# An antibody Fv against a MoaF-like domain

A single histidine lies among the acidic, hydrophobic and glycine-rich stretches that make up this site on the target, a MoaF-like domain-containing protein from Glycomyces. Every structure and binding outcome described here is computed rather than measured.

Target sequence: MSDFAFAGKVFEIRLDNGVVFRNTYGPGGDKLRYEMIDGATEGGSGTVDLYVGEVAEGVYLVGWNEESGTAVTQVMDFNTKRITAFFSLDEDGGRTGEVHDGTFQEVI

Starting Fv: VH: EVQLVESGGGLVQPGGSLRLSCAASGFSLDGTLMNWVRQAPGKGLEWVGQIQLMSPDDTTHYAESVKGRFTISRDDSKNSLYLQMNSLKTEDTAVYYCARDNVIFPGKLLYWGQGTTVTVSS VL: DIVMTQTPLSLSVTPGQPASISCKSSQSLVRGKGRTYLNWVLQKPGQSPQRLIYEVSKRYSGVPDRFSGSGSGTDFTLKISRVEAEDVGVYYCMQVVRYLTFGQGTKLEIK

Predicted starting complex, target first:
Amino acid sequence: MSDFAFAGKVFEIRLDNGVVFRNTYGPGGDKLRYEMIDGATEGGSGTVDLYVGEVAEGVYLVGWNEESGTAVTQVMDFNTKRITAFFSLDEDGGRTGEVHDGTFQEVI
Amino acid sequence: EVQLVESGGGLVQPGGSLRLSCAASGFSLDGTLMNWVRQAPGKGLEWVGQIQLMSPDDTTHYAESVKGRFTISRDDSKNSLYLQMNSLKTEDTAVYYCARDNVIFPGKLLYWGQGTTVTVSS
Amino acid sequence: DIVMTQTPLSLSVTPGQPASISCKSSQSLVRGKGRTYLNWVLQKPGQSPQRLIYEVSKRYSGVPDRFSGSGSGTDFTLKISRVEAEDVGVYYCMQVVRYLTFGQGTKLEIK
């Protein structure tokens, strides 16, 4: 079991664009299964390998790569239950990106 | 460069079947939200169906007018999307477009193909 | 289902003059904390649809700045400040909140 605050737990992530994820973190804190539970395409899911650093007490930088070429970097602040996510992805042979703010809460 | 090329259109009798293809280049279909949209002669754009391409669990949705007759699927080896059309009716006559979208960035990454024509006529 | 209603359905404009197209949705297109998912596309004669505006007012790369979008909630407007001959075609508003649905289209012609 990892010492990361999210390891072995399930969270709902609510972003500022109305997208809601259910994120299941593995006990080692190195894997994530995400499921989109609110939005235009309900039921979509995936599994990714995580790259994690604790950047301050209770504040984690959590990143991953998706097969689509999308890269996601999140800052999860367990002191405030706020999340900031940067999404980077391919667009016409270049890169584009967006930052989204949100909240998270543990399920169960 | 992002491109979407539809193919497989043609003339078919009512009750017949036809399979359309949408070949994607410049991006992987995995992780995307792909749509079929059609346009009957002289008419506006009409959404047909959508596939959320999340390996291994793809999710599909269809317009009521085609539900049970049309099926969207993918072929990973060809980075391609298919629209299988069964029990075709004359009202299915249209130009069919595939269109890319994204669940996190709705509309921002929207991209249209060139279209392929389906004519259903006796 | 989200119904999109465009007015007018046809527009005839003298070159260099402004044009305005209205679009109304049957439901709010706002998601989350105020992002609004309304797109505009242009279909030139004999061509496939081409993207014009996303998120109400954001132009895609290569779209001239004479095109501007505005609106909120359920009421949206596309404006062309000075219509040019190349702007001829059918303009559709479309929602991207839940699947895709389109307005009826507005045919823009040069007189």

Binder residues are marked HC (heavy chain) or LC (light chain) and numbered sequentially along each chain, not by an antibody scheme. Unmarked residues belong to the target. Each variant is built on, and compared with, the best design so far, called the working design.

## The light-chain loops and CDR-H2

Variant 1 makes LC V97Y/R98W in CDR-L3, where neither original residue keeps a steady contact with the target. It is far less likely to bind, by the model. No reliable complex emerges, so contacts cannot explain the result, though two bulky aromatic rings may crowd the loop. The starting Fv remains the working design.

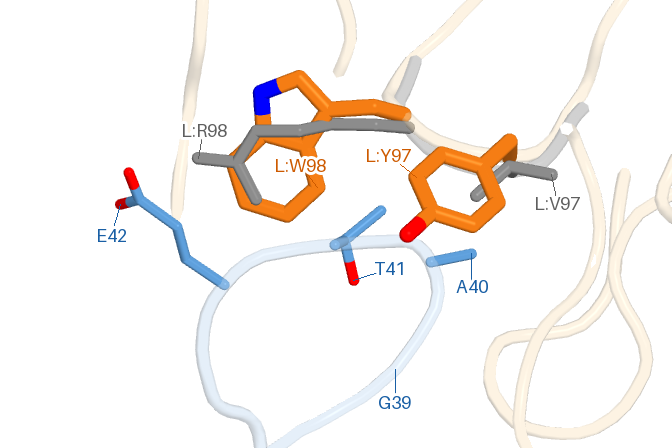
LC V97Y/R98W near Gly39, Ala40, Thr41 and Glu42, with old side chains gray, new ones orange and target residues blue. The close-ups each come from a single predicted structure, whose polar contacts are dashed; some don't hold up in repeat predictions, and the text doesn't count them.

Variant 2 combines HC P56D in CDR-H2 with LC R35Y in CDR-L1. The proline has no lasting contact, while the arginine rests against Asn17 and His100 and forms a salt bridge with Glu98. The pair is predicted to boost binding and is carried forward.

HC Asp56 pairs backbone to backbone with Ser45, lies along Ser45 and Gly46, and hydrogen-bonds to the backbone and side chain of Thr47. LC Tyr35 covers Asp16, Asn17 and His100, hydrogen-bonding to the histidine. A small polar residue with a free backbone NH probably suits the Ser45 strand better than proline does, but either change could account for the gain.

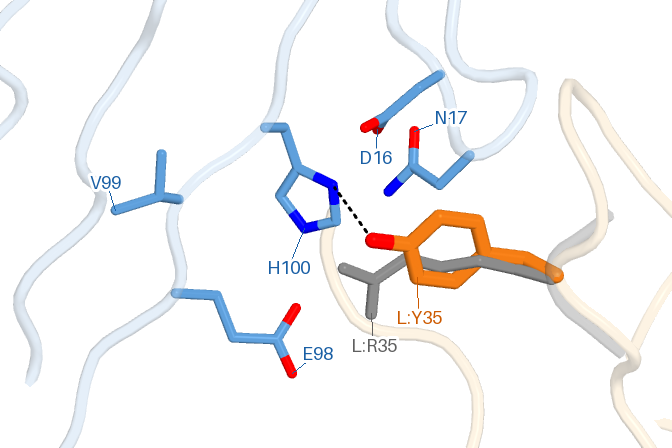
LC R35Y beside Asp16, Asn17, Glu98 and His100.

Variant 3 makes LC R31S/K33N in CDR-L1. The arginine lies against Gly18, hydrogen-bonds to its backbone and forms a salt bridge with Asp38; the lysine pairs backbones with Asp16. The result is computed to be strongly unfavorable, and both changes are dropped. LC Ser31 only grazes Asp16 and Asn17, while LC Asn33 hydrogen-bonds to Asp16 without the backbone pairing. Shorter, neutral side chains probably offer this acidic patch too little reach and charge.

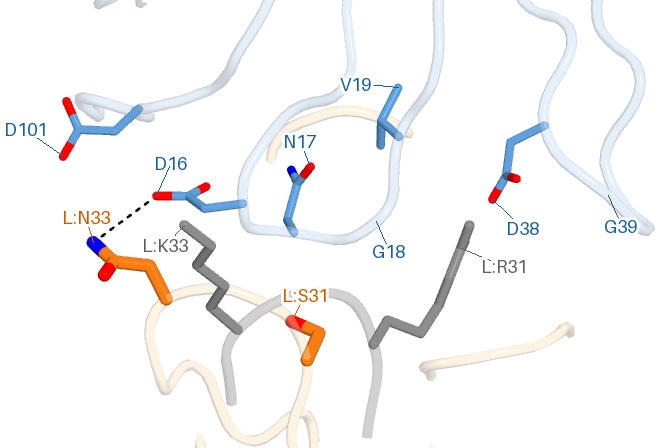
LC R31S/K33N near Asp16, Asn17, Gly18 and Asp38.

Variant 4 carries HC Q52L alone, replacing a CDR-H2 glutamine that hydrogen-bonds to the Gly43 backbone. By the model it is more likely to bind, and it becomes the working design. HC Leu52 rests on Thr41 and HC Thr59 settles against Gly43, although LC Tyr35 and LC Tyr37 lose hydrogen bonds to His100 and Asn17, respectively. Nonpolar contact with the threonine may be worth more than a polar bond that competes with water.

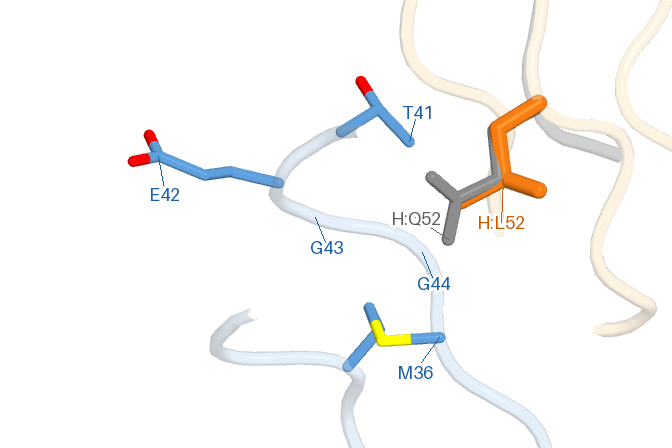
HC Q52L with Met36 and Thr41 through Gly44.

## The Ser45 strand and the contacts around it

Variant 5 makes HC L52P/L109I. The first leucine contacts Thr41, and the second, in CDR-H3, contacts Leu89 and Glu91. These changes are predicted to diminish binding sharply and are not kept. HC Pro52 still meets Thr41, but HC Ile109 retains only Glu91. HC Asp56 also loses its pairing with Ser45, and HC Met54 leaves Met36. Proline may distort CDR-H2, and isoleucine's earlier branch may fit Leu89 poorly; their effects cannot be separated.

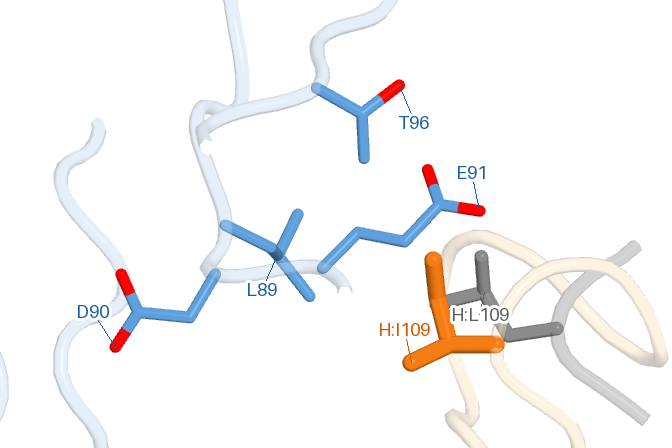
HC L109I near Leu89, Asp90, Glu91 and Thr96.

Variant 6 joins HC D57K in CDR-H2 to LC Y37F in CDR-L1. The aspartate hydrogen-bonds to Ser45, and the tyrosine just brushes Asn17. Predicted binding is about the same, so the working design stands. HC Lys57 pairs backbones with Ser45, and LC Phe37 stays marginal. A main-chain bond needs no particular charge, which may explain why the reversal is tolerated.

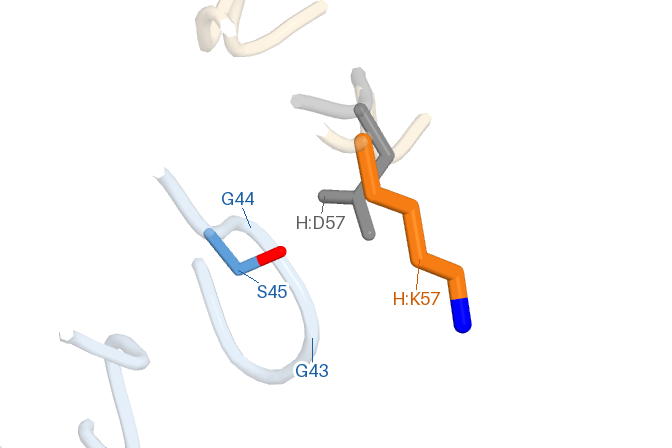
HC D57K beside Gly43, Gly44 and Ser45.

Variant 7 makes HC D57E/LC R31K, replacing residues that hydrogen-bond to Ser45 and the Gly18 backbone, respectively. The pair is computed to be roughly neutral and is not adopted. HC Glu57 forms a main-chain bond with Ser45, while LC Lys31 contacts Gly18 and makes a salt bridge with Asp38. Both changes conserve charge, and lysine seems long enough to stand in for arginine.

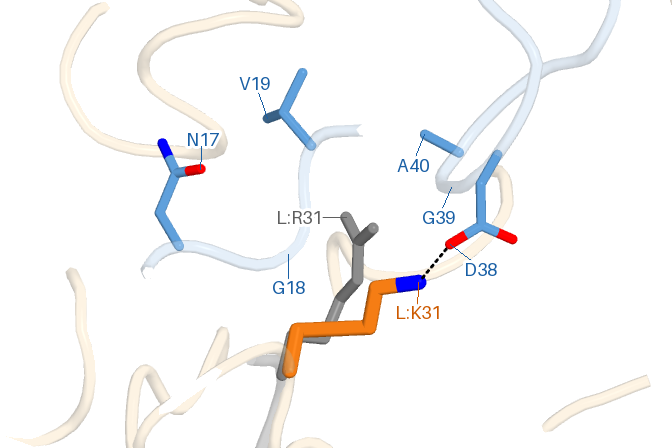
LC R31K near Asn17, Gly18, Val19 and Asp38.

Variant 8 makes HC D56K/N102P. The aspartate holds the strand from Ser45 to Thr47, whereas the CDR-H3 asparagine scarcely reaches Leu89. The model makes this variant much less likely to bind, and it is set aside. HC Lys56 has no stable contact, and HC Pro102 remains peripheral. The bond from HC Asp57 to Ser45 and the salt bridge from HC Arg100 to Glu91 both disappear. Losing the strand is a plausible cause, though proline may also reshape CDR-H3.

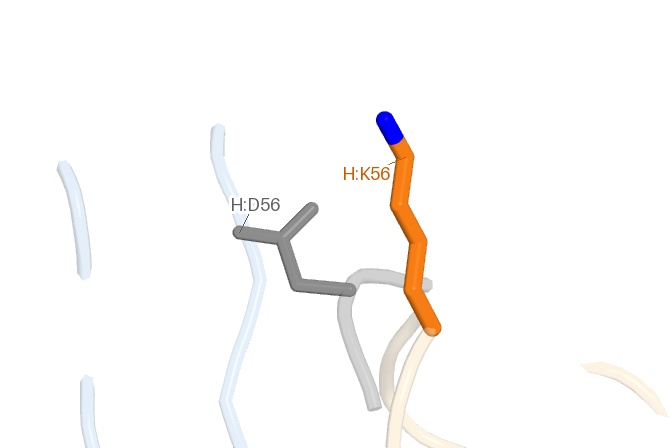
HC D56K, with the old binder laid onto the new pose.

Variant 9 makes HC S55P/D57G in CDR-H2. The serine skims Tyr34 and Ser45 through Thr47, and the aspartate bonds to Ser45. Modelled binding hardly moves, and neither change is kept. HC Pro55 sits against Gly46, HC Gly57 has no steady partner, and HC Asp56 trades its hydrogen bonds with Thr47 for bonding to Ser45. The gains and losses appear to balance.

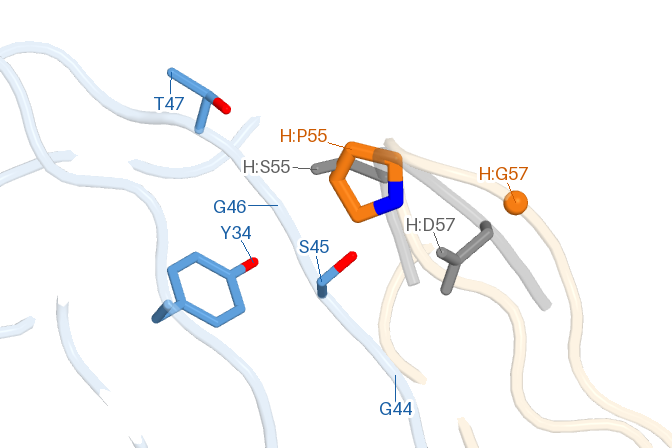
HC S55P/D57G with Tyr34 and Gly44 through Thr47.

Variant 10 makes HC L33R/D56F. The CDR-H1 leucine lightly touches Thr41, and the aspartate bonds to Ser45 and Thr47. The combination is computed to be highly unfavorable and is discarded. The model finds no dependable placement for the Fv, leaving no new contacts to read. Either the loss of aspartate's polar group or the added arginine could be responsible.

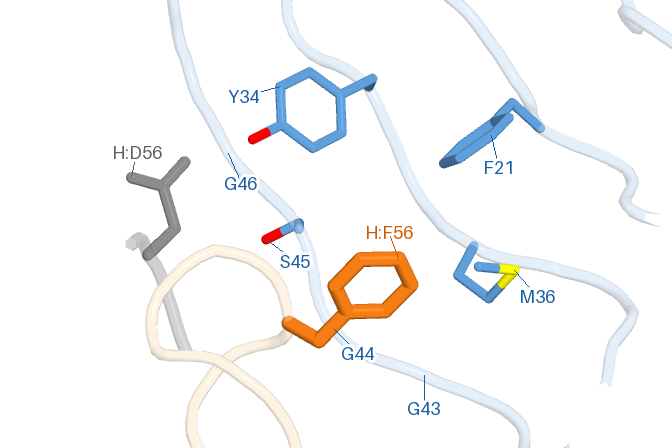
HC D56F laid onto the earlier design's pose, near Phe21, Tyr34, Met36 and Gly43 through Gly46.

Variant 11 makes HC S55L/D56W, changing the serine that skims the Ser45 strand and the aspartate bonded to it. The changes are predicted to diminish binding, so the working design stays. HC Leu55 makes only faint contact. HC Trp56 lies along the strand and keeps the Ser45 pairing and a bond to Thr47, but loses the bond to the Thr47 backbone. HC Met54 also parts from Met36, suggesting that the added bulk shifts the loop.

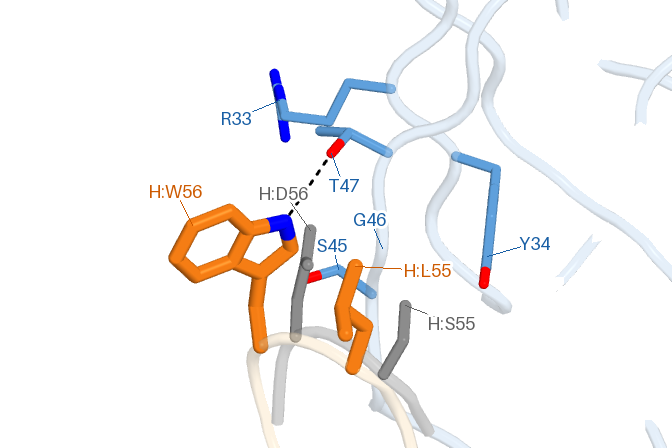
HC S55L/D56W beside Arg33, Tyr34 and Ser45 through Thr47.

## CDR-H3 and CDR-L3

Variant 12 combines HC P106I in CDR-H3 with LC R98N in CDR-L3. The proline has no consistent contact, and the arginine grazes Gly39 and Ala40. The pair is computed to be favorable and enters the working design. HC Ile106 only brushes Asn17 and Val19, and LC Asn98 scarcely meets Ala40, so their own contacts explain little. Neighboring HC Phe105 gains contact with Gly97, perhaps because the loop settles differently without proline, but neither change is tested alone.

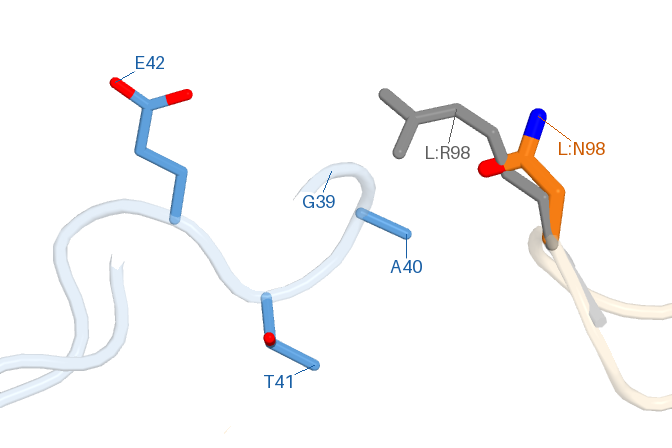
LC R98N near Gly39, Ala40, Thr41 and Glu42.

Variant 13 carries HC I104Y in CDR-H3. The isoleucine nestles against Phe21 and Phe87, and its backbone hydrogen-bonds to Asn17. This variant is less likely to bind, by the model, and is dropped. HC Tyr104 keeps both phenylalanines, adds Met36 and Thr70, and hydrogen-bonds to Glu66. However, its bond to Asn17 is gone, and HC Met54 and HC Ser55 lose contacts with Met36 and Thr47. The larger, more polar ring probably gains its reach at the expense of the surrounding fit.

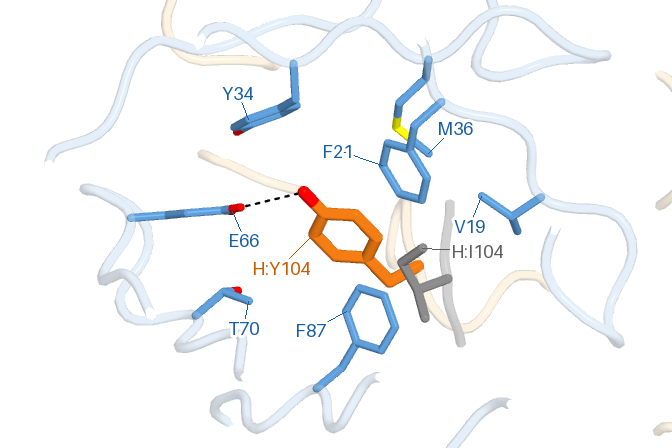
HC I104Y among Phe21, Met36, Glu66, Thr70 and Phe87.

## The flanks of CDR-H2 and the His100 patch

Variant 14 makes HC D57K alone. In the current working design, the aspartate forms a salt bridge with Arg33 and bonds to Ser45 through both backbone and side chain. Predicted binding is essentially unchanged, and the aspartate stays. HC Lys57 retains only the backbone pairing with Ser45, which suggests that the salt bridge contributes little.

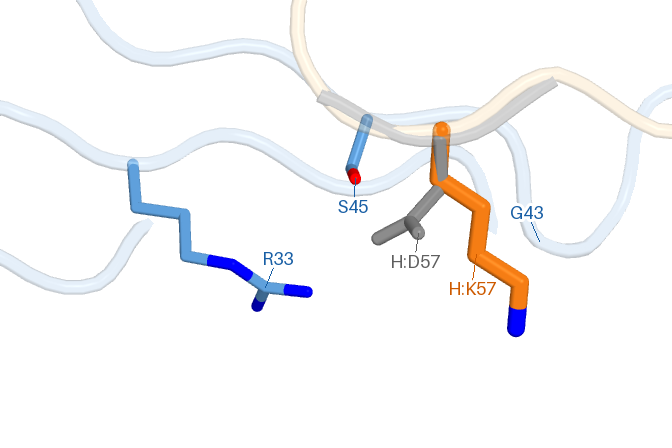
HC D57K near Arg33, Gly43 and Ser45.

Variant 15 makes HC L53H/D57G in CDR-H2. The leucine has no regular target partner, while the aspartate engages Arg33 and Ser45. By the model, the variant is about as likely to bind as the working design, which is retained. HC His53 finds no partner either, and HC Gly57 only skims Ser45. HC Thr59 loses Thr41 and Glu42, while HC Asp56 exchanges its bond to the Thr47 backbone for one to Ser45, which may partly compensate.

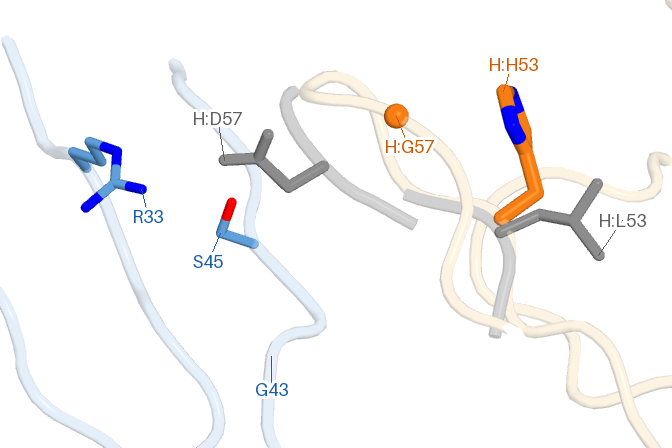
HC L53H/D57G with Arg33, Gly43 and Ser45.

Variant 16 makes HC T59Q/LC Y35E. The CDR-H2 threonine contacts Thr41 and Gly43 and hydrogen-bonds to the Glu42 backbone; the tyrosine covers Asp16, Asn17 and His100. The pair is computed to be unfavorable and is not kept. HC Gln59 touches Glu42 and Gly43 without the hydrogen bond, and LC Glu35 holds no steady contact. Asp16 and Glu98 may repel the new carboxylate, though either change could carry the cost.

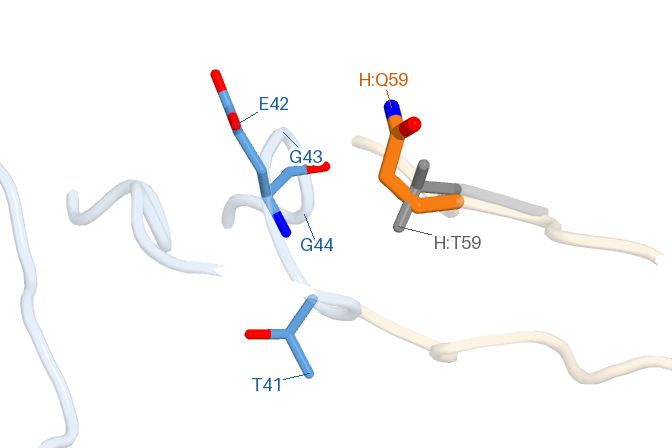
HC T59Q beside Thr41, Glu42, Gly43 and Gly44.

## The whole interface

The best design overall is variant 12, which carries HC Q52L/P56D/P106I and LC R35Y/R98N. By the model, it is far more likely to bind than the starting Fv, and its interface is predicted with confidence.

Final Fv: VH: EVQLVESGGGLVQPGGSLRLSCAASGFSLDGTLMNWVRQAPGKGLEWVGQILLMSDDDTTHYAESVKGRFTISRDDSKNSLYLQMNSLKTEDTAVYYCARDNVIFIGKLLYWGQGTTVTVSS VL: DIVMTQTPLSLSVTPGQPASISCKSSQSLVRGKGYTYLNWVLQKPGQSPQRLIYEVSKRYSGVPDRFSGSGSGTDFTLKISRVEAEDVGVYYCMQVVNYLTFGQGTKLEIK

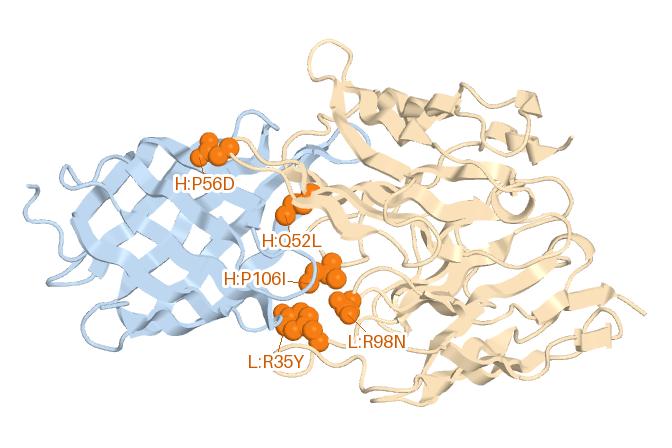
The whole final complex, with the target pale blue, the binder pale orange and side chains that differ from the start as orange spheres.

The predictions favor a CDR-H2 that lies closely along the target from Thr41 to Thr47. Leucine is preferred to glutamine at HC 52, the only gain traced to a single change. A small hydrogen-bonding aspartate at HC 56 and threonine at HC 59 also appear to fit, although that evidence comes from paired changes. HC 57 is permissive, accepting either charge or glycine.

In CDR-H3, the modelled interface rests on hydrophobic side chains: HC Ile104 against Phe21 and Phe87, HC Phe105 against Phe87 and Leu89, and HC Leu109 against Leu89. Around them, HC Arg100, HC Lys108 and LC Arg51 pair with Glu91, Glu98 and Asp92, respectively, though no variant tests these salt bridges. In CDR-L1, the predictions favor tyrosine at LC 35 beside His100, and long basic residues at LC 31 and LC 33 near Asp38 and Asp16.

They weigh against tyrosine at HC 104, despite its extra contacts. With less certainty about individual changes, they also disfavor lysine or large aromatics at HC 56, proline at HC 52 or HC 102, an acid at LC 35, and paired aromatics at LC 97 and LC 98.